Substitutions in a minibinder against a bacterial hydrogenase maturation protease

This site on the hydrogenase maturation protease poses a mixed chemical problem. A strand offers backbone hydrogen bonds, while the helices and loop around it place hydrophobic side chains close to charged ones, most of them acidic. A binder has to cover the former without stranding the latter away from water.

Target sequence: MGLVVKIEDLLHQKTCIVGMGNYLKRDDAAGLFVVEGLKKRGVPGGVILMNVEDVPENYAYQIAELDCDNVLIVDAVQSGGEVGSVLFGRLCEMEEIAGDYSTHKLSLALTGKILEKYHKKVWLLGIEVRDTGFGAGLSNEVNQSVRLICDLIVDYITEDQKEPVYEH

Starting minibinder, 71 residues: SLRERVEEAVERGVSVERTPDGLRFVIVALARNGILVLQLRVTDDPEEVARARRIGRENRPELREFLERRR

Modelled complex:
């Protein structure tokens, strides 16, 4: 039942996956690289992929007009957990729990409120990071988590499809 | 597969698999403050593996309750 059922349920509905962050701040780009990784792998089905960099609120109404029921936001977080850890949950519940889990918290809160007003369910997939200093590229631990997340999402989507039956 | 490892972690609180280079790939699943957390780690330290198993065992009832309440 756990995570697999919740992610599988999400991906059976029309979903937009939104990556955010800043390419010039090392691990702060983790969410952007997840979306880029999904684009490179090719995501079957009706999943919409968007990168909004560090201004998701500028895209809120564009996202609200998309034919999707769920919005999965992927962002770097600093919640005091182990680097490379992945957090998953409803964005509105994270806002209620208190504490500063992301430097983007205010931007996320505004974006989430707009999208919920337009009847989207908004989820956060957070990646715990350490190094958000100026510079390009992810740390090794965060890069590994980004690759695993991309593979995991693709696995969930493709496991709902028929297996190939013939080869030779 | 990675999905199977994650499913095991969510069901049992922890998944441990030996990597090809002799380390341990550890996934700990937690439910904290209404949020599902996966802790991912590659380690050769048996104390880290033992700690992960304990954390997973201790949080498993809360994780199971959280997952049953969430949509």
């Amino acid at each position: 039942m756990g995570l697999v059922v919740k992610i599988e349920d999400l991906l059976h509905q029309k979903t937009c996956i939104v990556g955010m962050g800043n390419y010039l701040k090392r691990d702060d780009a983790a969410g952007l690289f997840v979306v880029e990784g999904l684009k490179k792998r090719g995501v079957p089905g009706g999943v919409i992929l968007m990168n909004v960099e560090d201004v998701p609120e500028n895209y809120a109404y564009q996202i609200a007009e998309l034919d999707c029921d769920n919005v999965l936001i992927v962002d770097a977080v600093q919640s005091g957990g182990e680097v490379g850890s992945v957090l998953f949950g409803r964005l509105c519940e994270m806002e209620e729990i208190a504490g500063d889990y992301s430097t983007h918290k205010l931007s996320l809160a505004l974006t989430g409120k707009i999208l919920e007003k337009y009847h989207k369910k908004v989820w956060l997939l957070g990646i715990e990071v350490r190094d958000t200093g100026f510079g390009a590229g992810l740390s090794n631990e965060v890069n590994q988590s980004v690759r695993l997340i991309c593979d995991l999402i693709v696995d969930y989507i493709t496991e709902d499809q028929k297996e190939p039956v013939y080869e030779h | 597969s990675l999905r199977e490892r994650v499913e095991e972690a969510v069901e049992r609180g922890v998944s441990v698999e030996r990597t090809p280079d002799g380390l341990r790939f550890v996934i700990v699943a937690l439910a904290r403050n209404g949020i599902l957390v996966l802790q991912l780690r590659v380690t050769d330290d048996p104390e880290e593996v033992a700690r992960a198993r304990r954390i997973g065992r201790e949080n498993r009832p809360e994780l199971r309750e959280f997952l049953e309440r969430r949509r």

Every structure and outcome here is computed, and none is measured.

At the start, binder L36 and L38 in strand 3 pair with the backbone of target F88 and V86. In helix 1, binder L2 and V6 rest on target L152, and binder R3 forms salt bridges with target E8 and E159. Each candidate is made from the current lead, initially this design, and compared with it. Substituted positions always belong to the binder.

1. I to E at position 35, V to D at 42 and R to K at 70: predicted to be unfavorable for binding. The candidate has no reliable placement, so its contacts are unknown. In the lead, binder I35 sits against target L87, M94 and I97. A carboxylate plausibly suits that hydrophobic patch poorly, though the other substitutions may contribute. The starting design stays.

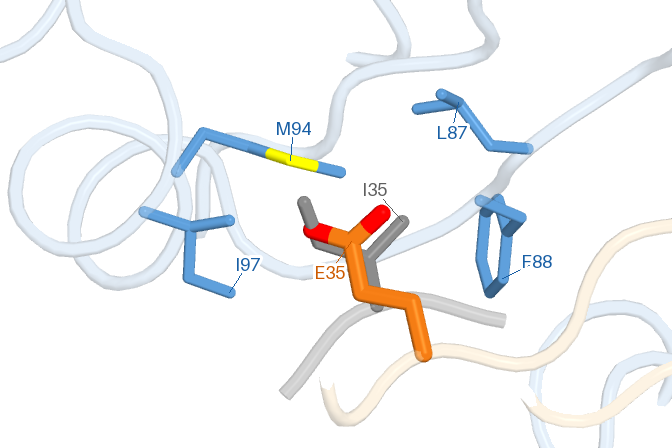
I to E at position 35 near target L87, M94 and I97, with the old side chain gray, the new one orange and target residues blue. Throughout, dashed lines are the polar contacts of just the one model drawn; the text goes by what most predictions agree on, which may be fewer bonds.

2. With L to F at position 30, Q to R at 39 and L to M at 40, the binder is expected to bind better. Binder Q39 only grazes target E82 and S85, whereas arginine lies against E82 and forms a salt bridge, a likely source of the gain. Binder M40 keeps the contact with target L148, position 30 still has no lasting contact, and binder R41 gains a salt bridge to target E141. This becomes the current lead.

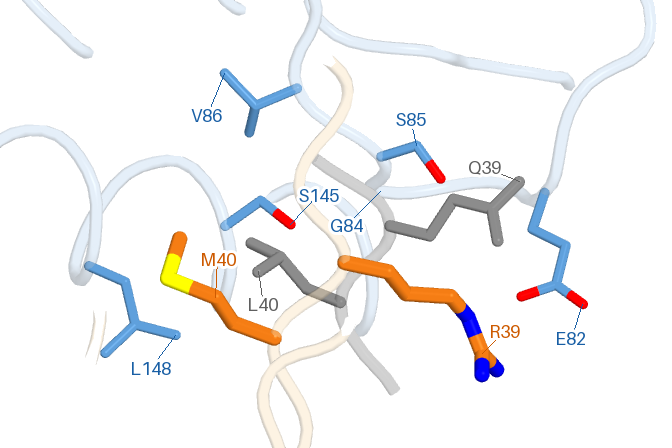
Q to R at position 39 and L to M at 40, with target E82, S85 and L148.

3. For V to T at position 37 and R to Q at 70, modelled affinity appears higher than the lead's. Threonine settles against target L87, which valine only brushes. In helix 2, glutamine gives up a salt bridge to target E93 but touches target K6 without putting a positive charge beside it, probably relieving repulsion. Binder R41 loses its bridge to target E141. Both substitutions carry forward.

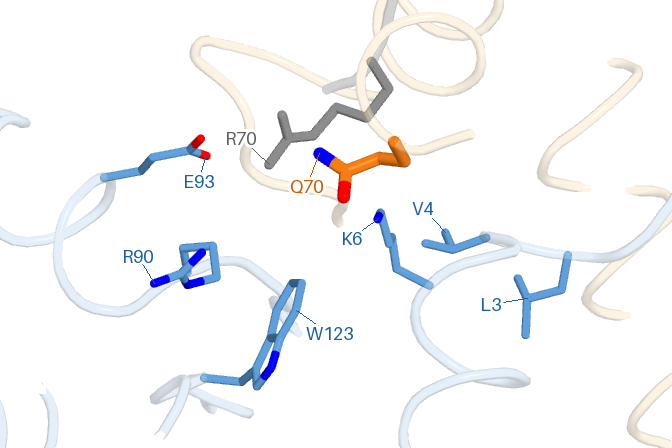
R to Q at position 70, with target K6, R90 and E93.

4. Calculations indicate that E to S at position 7, V to I at 10 and R to E at 41 strongly disfavor complex formation. Position 7 escapes the like charge of target E8 but loses its hydrogen bond to target Y156, and position 10 loosens against target L3. Position 41 loses its salt bridge to target E82, and an acid there may be repelled. The lead is unchanged.

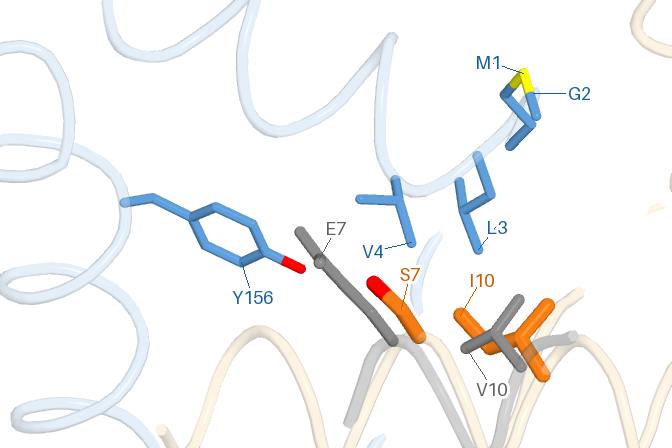
E to S at position 7 and V to I at 10, with target L3, V4 and Y156.

5. Under L to I at position 2 and L to F at both 36 and 67, predicted affinity moves downward. Binder I2 no longer reaches target L148, perhaps because it branches closer to the backbone. Binder F36 preserves the strand pairing, and binder F67 gains contact with target G2 and L3. The binder also shifts, which obscures the cause. None is kept.

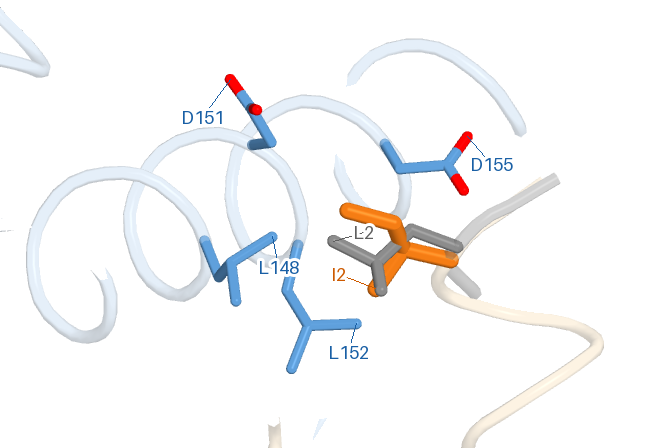
L to I at position 2, with target L148, D151 and L152.

6. T to S at position 37 and Q to K at 70: computed to be strongly unfavorable. Serine lacks threonine's methyl group and only skims target L87. Lysine loses the contact with target K6, plausibly because the two positive charges avoid each other. The lead retains T37 and Q70.

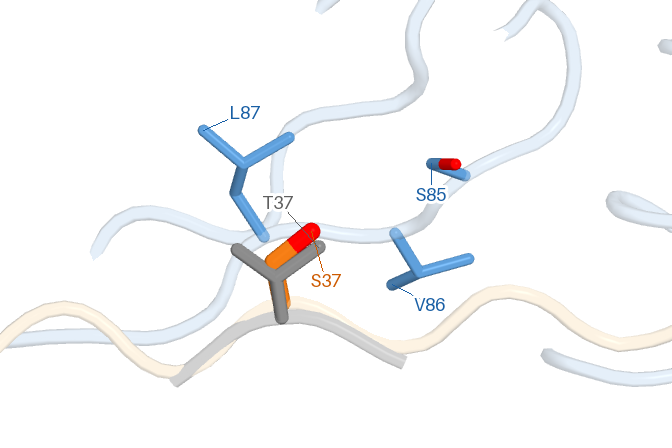
T to S at position 37, with target S85, V86 and L87.

7. If R to I at position 3, V to Y at 6 and R to A at 39 are made, the binder is predicted to bind far worse. No dependable complex emerges. The substitutions remove the arginines that pair with target E8, E159 and E82, and tyrosine may be too large for valine's place on target L152. The lead stands.

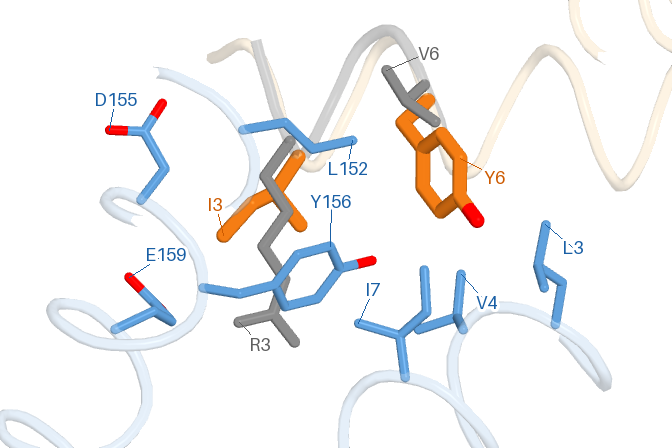
R to I at position 3 and V to Y at 6, with target L152, Y156 and E159.

8. For S to N at position 1, F to L at 25 and L to R at 67, computed affinity seems about the same as the lead's. Target D155 gains a contact from binder N1 and a hydrogen bond from the backbone of binder L2. Position 25 lets go of target L148, binder Q70 leaves target K6, and position 67 stays marginal. Gains and losses may cancel, and the lead is retained.

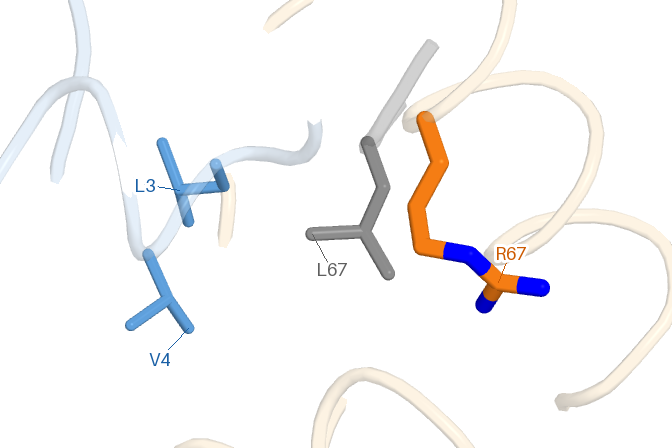
L to R at position 67, with target L3 and V4.

9. In the calculations, L to M at position 2, R to K at 3 and R to I at 39 disfavor complex formation. Methionine keeps leucine's contacts and adds a backbone hydrogen bond to target D155, while lysine preserves both salt bridges. Isoleucine touches target E82 but cannot pair with its charge, a likely cost. The binder also moves, and its V10 and Q70 lose contact with target L3 and K6. The candidate is dropped.

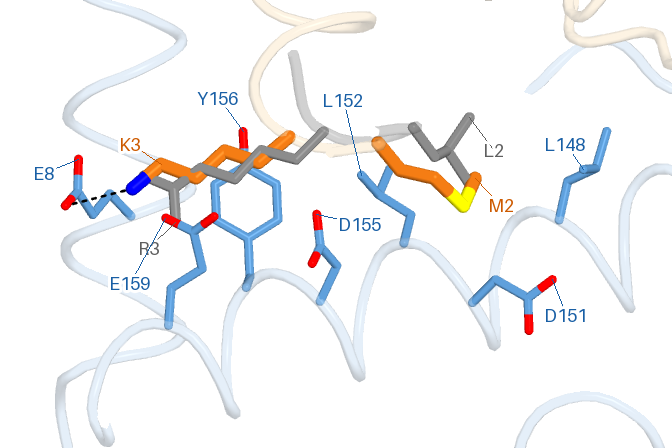
R to K at position 3 and L to M at 2, with target E8, L152, D155 and E159.

10. Under L to R at position 2, V to L at 6 and E to R at 7, expected affinity falls. The arginines form salt bridges with target D155 and E8, but the binder shifts: position 2 leaves target L148 and L152, and position 6 moves from target L152 to Y156. The new charge pairs apparently do not repay the lost hydrophobic packing. The lead holds.

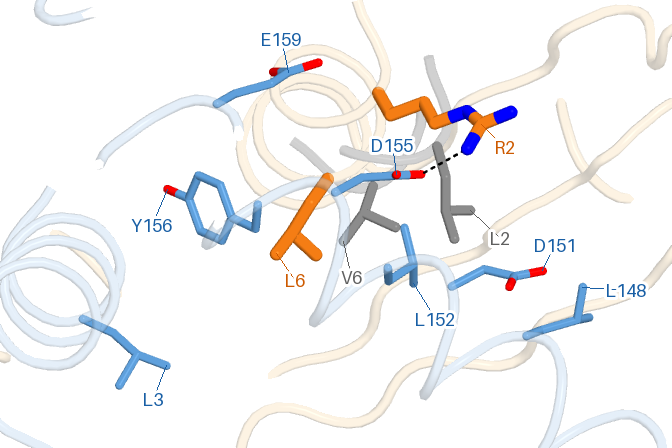
L to R at position 2 and V to L at 6, with target L148, L152, D155 and Y156.

11. E to D at position 7, G to A at 34 and Q to R at 70: strongly unfavorable in the prediction. The binder cannot be placed with confidence, so explanations are tentative. Arginine could restore the repulsion with target K6, and the loop at position 34 may need glycine's backbone freedom. Nothing carries forward.

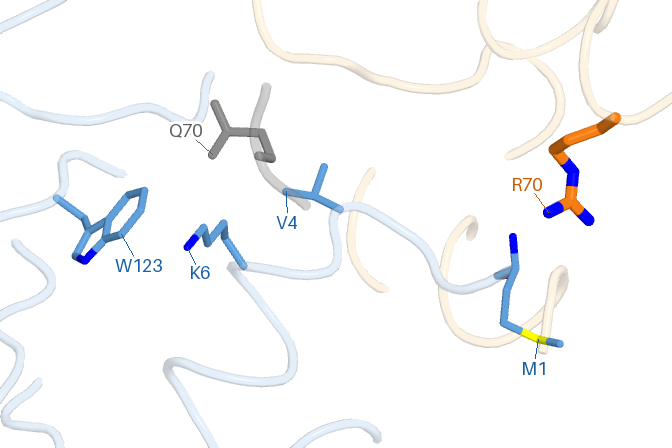
Q to R at position 70, overlaid on the lead's pose, with target V4, K6 and W123.

12. Given L to M at position 2, I to V at 27 and V to I at 42, the binder is expected to bind better. Position 42, previously without lasting contact, now rests on target L148 and makes a backbone hydrogen bond to target Q144. Binder M2 keeps leucine's contacts, and the backbone at positions 2 and 3 bonds to target D155. Binder M40 extends onto target I149 and L152, while position 27 stays off the interface. Fuller coverage of this target helix seems to outweigh losing the contacts of binder R41 and Q70 with target E82 and K6. This becomes the current lead.

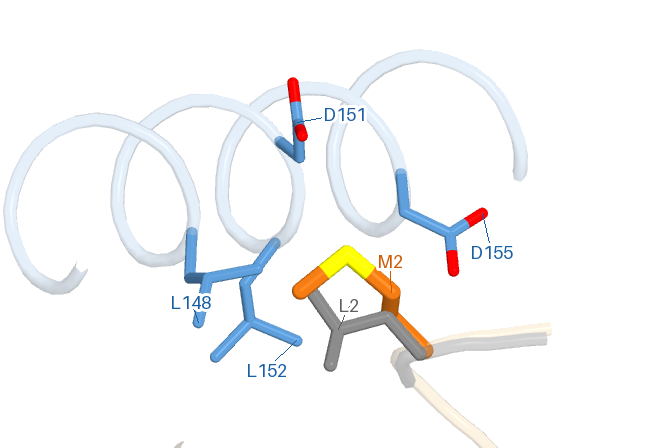
L to M at position 2, with target L148, D151, L152 and D155.

13. With V to I at position 6 and L to D at 36, modelled affinity looks far lower than the lead's. No trustworthy arrangement is found. In the lead, binder L36 covers target L3 and pairs with target F88. Aspartate, charged and a poor strand former, probably suits neither role, although extra bulk at position 6 may also matter. Both are discarded.

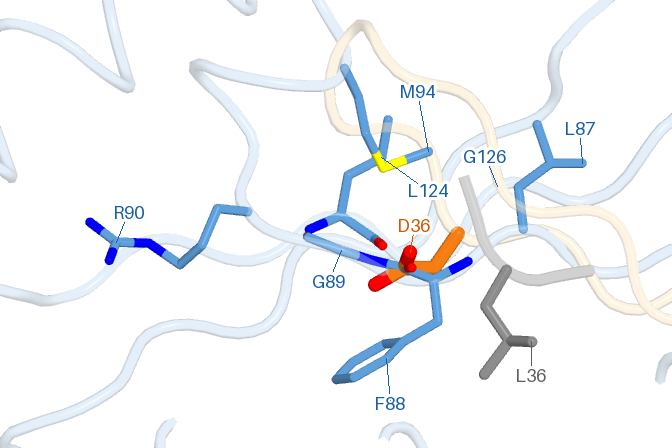
L to D at position 36, overlaid on the lead's pose, with target L87, F88 and M94.

14. Calculations suggest that R to W at position 39, I to A at 42 and L to A at 67 greatly disfavor the complex. Tryptophan touches target E82 without a salt bridge, and binder R51 loses its own bridge to that residue. The alanines give up target Q144 and L148 at position 42 and target M1 at 67. New contacts elsewhere apparently cannot compensate, and the lead remains.

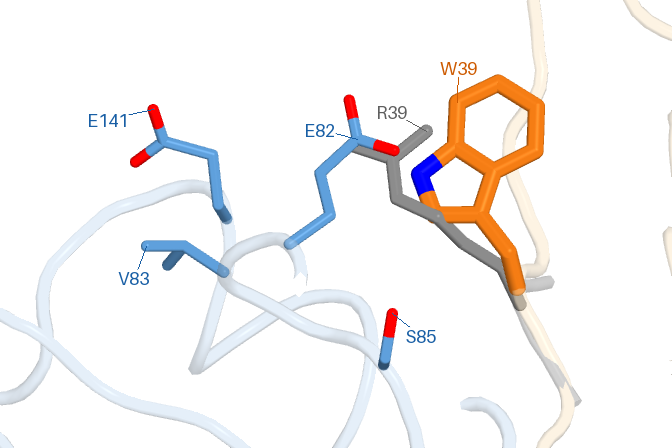
R to W at position 39, with target E82, V83 and S85.

15. Under V to D at position 6, L to F at 38 and M to E at 40, predicted affinity drops steeply. The bound geometry is uncertain. Two acids replace side chains that cover the patch of target L148, I149 and L152, where burying charge is probably costly. The effect of phenylalanine in the paired strand cannot be separated. The lead is kept.

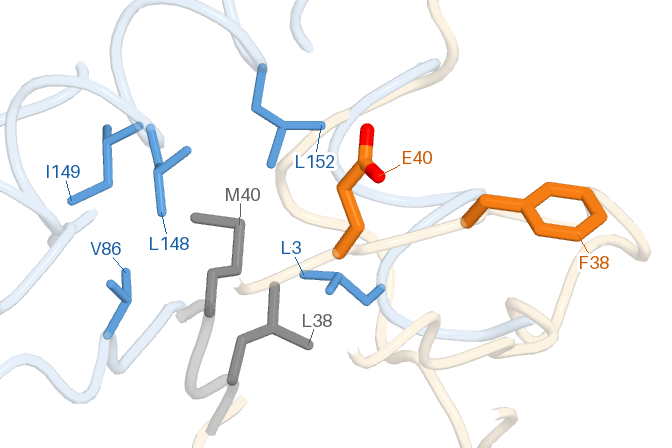
M to E at position 40 and L to F at 38, overlaid on the lead's pose, with target V86, L148, I149 and L152.

16. E to I at position 7, I to V at 35 and L to K at 67: computed to be unfavorable. Position 7 still touches target V4. The shorter valine keeps target M94 and I97 but loses L87, and lysine scarcely reaches target M1. Binder R41 and R51 also lose their links to target Q144 and E82. Thinner packing may explain part of the decline, and the lead does not change.

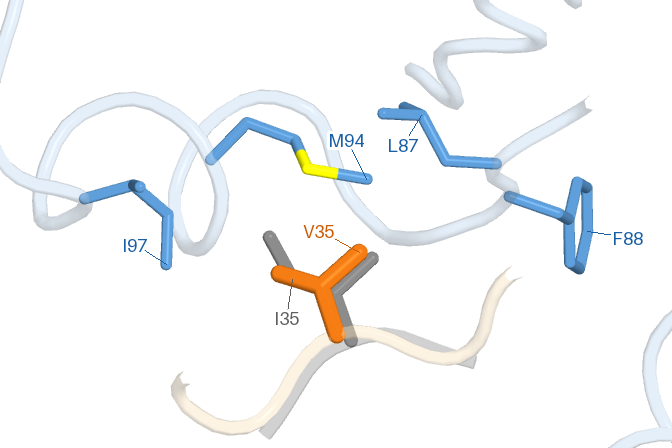
I to V at position 35, with target L87, M94 and I97.

Candidate 12 is the best overall and is predicted to bind far better than the start. It carries L to M at position 2, I to V at 27, L to F at 30, V to T at 37, Q to R at 39, L to M at 40, V to I at 42 and R to Q at 70.

Final sequence: SMRERVEEAVERGVSVERTPDGLRFVVVAFARNGILTLRMRITDDPEEVARARRIGRENRPELREFLERQR

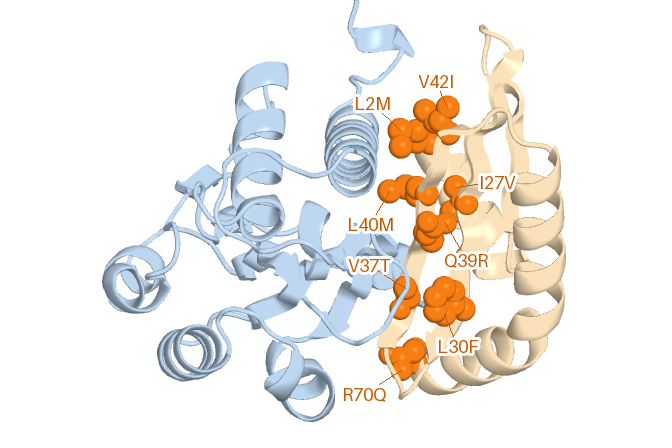
The final complex, with the target pale blue, the binder pale orange and side chains that differ from the start as orange spheres.

No substitution is tested alone, so individual preferences are inferences. The predictions favor a binder strand paired through L36 and L38 with target F88 and V86, flanked by isoleucine at 35 and threonine at 37 against target L87. They favor hydrophobic cover for target L148, I149 and L152, supplied by methionines at 2 and 40, a compact valine at 6 and isoleucine at 42. Around this core, they favor positive side chains at 3 and 39 facing target E8 and E82, and neutral glutamine at 70 beside target K6.

The predictions weigh against acids at binder positions 6, 35, 36, 40 and 41, shortened side chains at 35, 37 and 42, and positive charge at 70. They also disfavor gaining salt bridges at the expense of hydrophobic packing.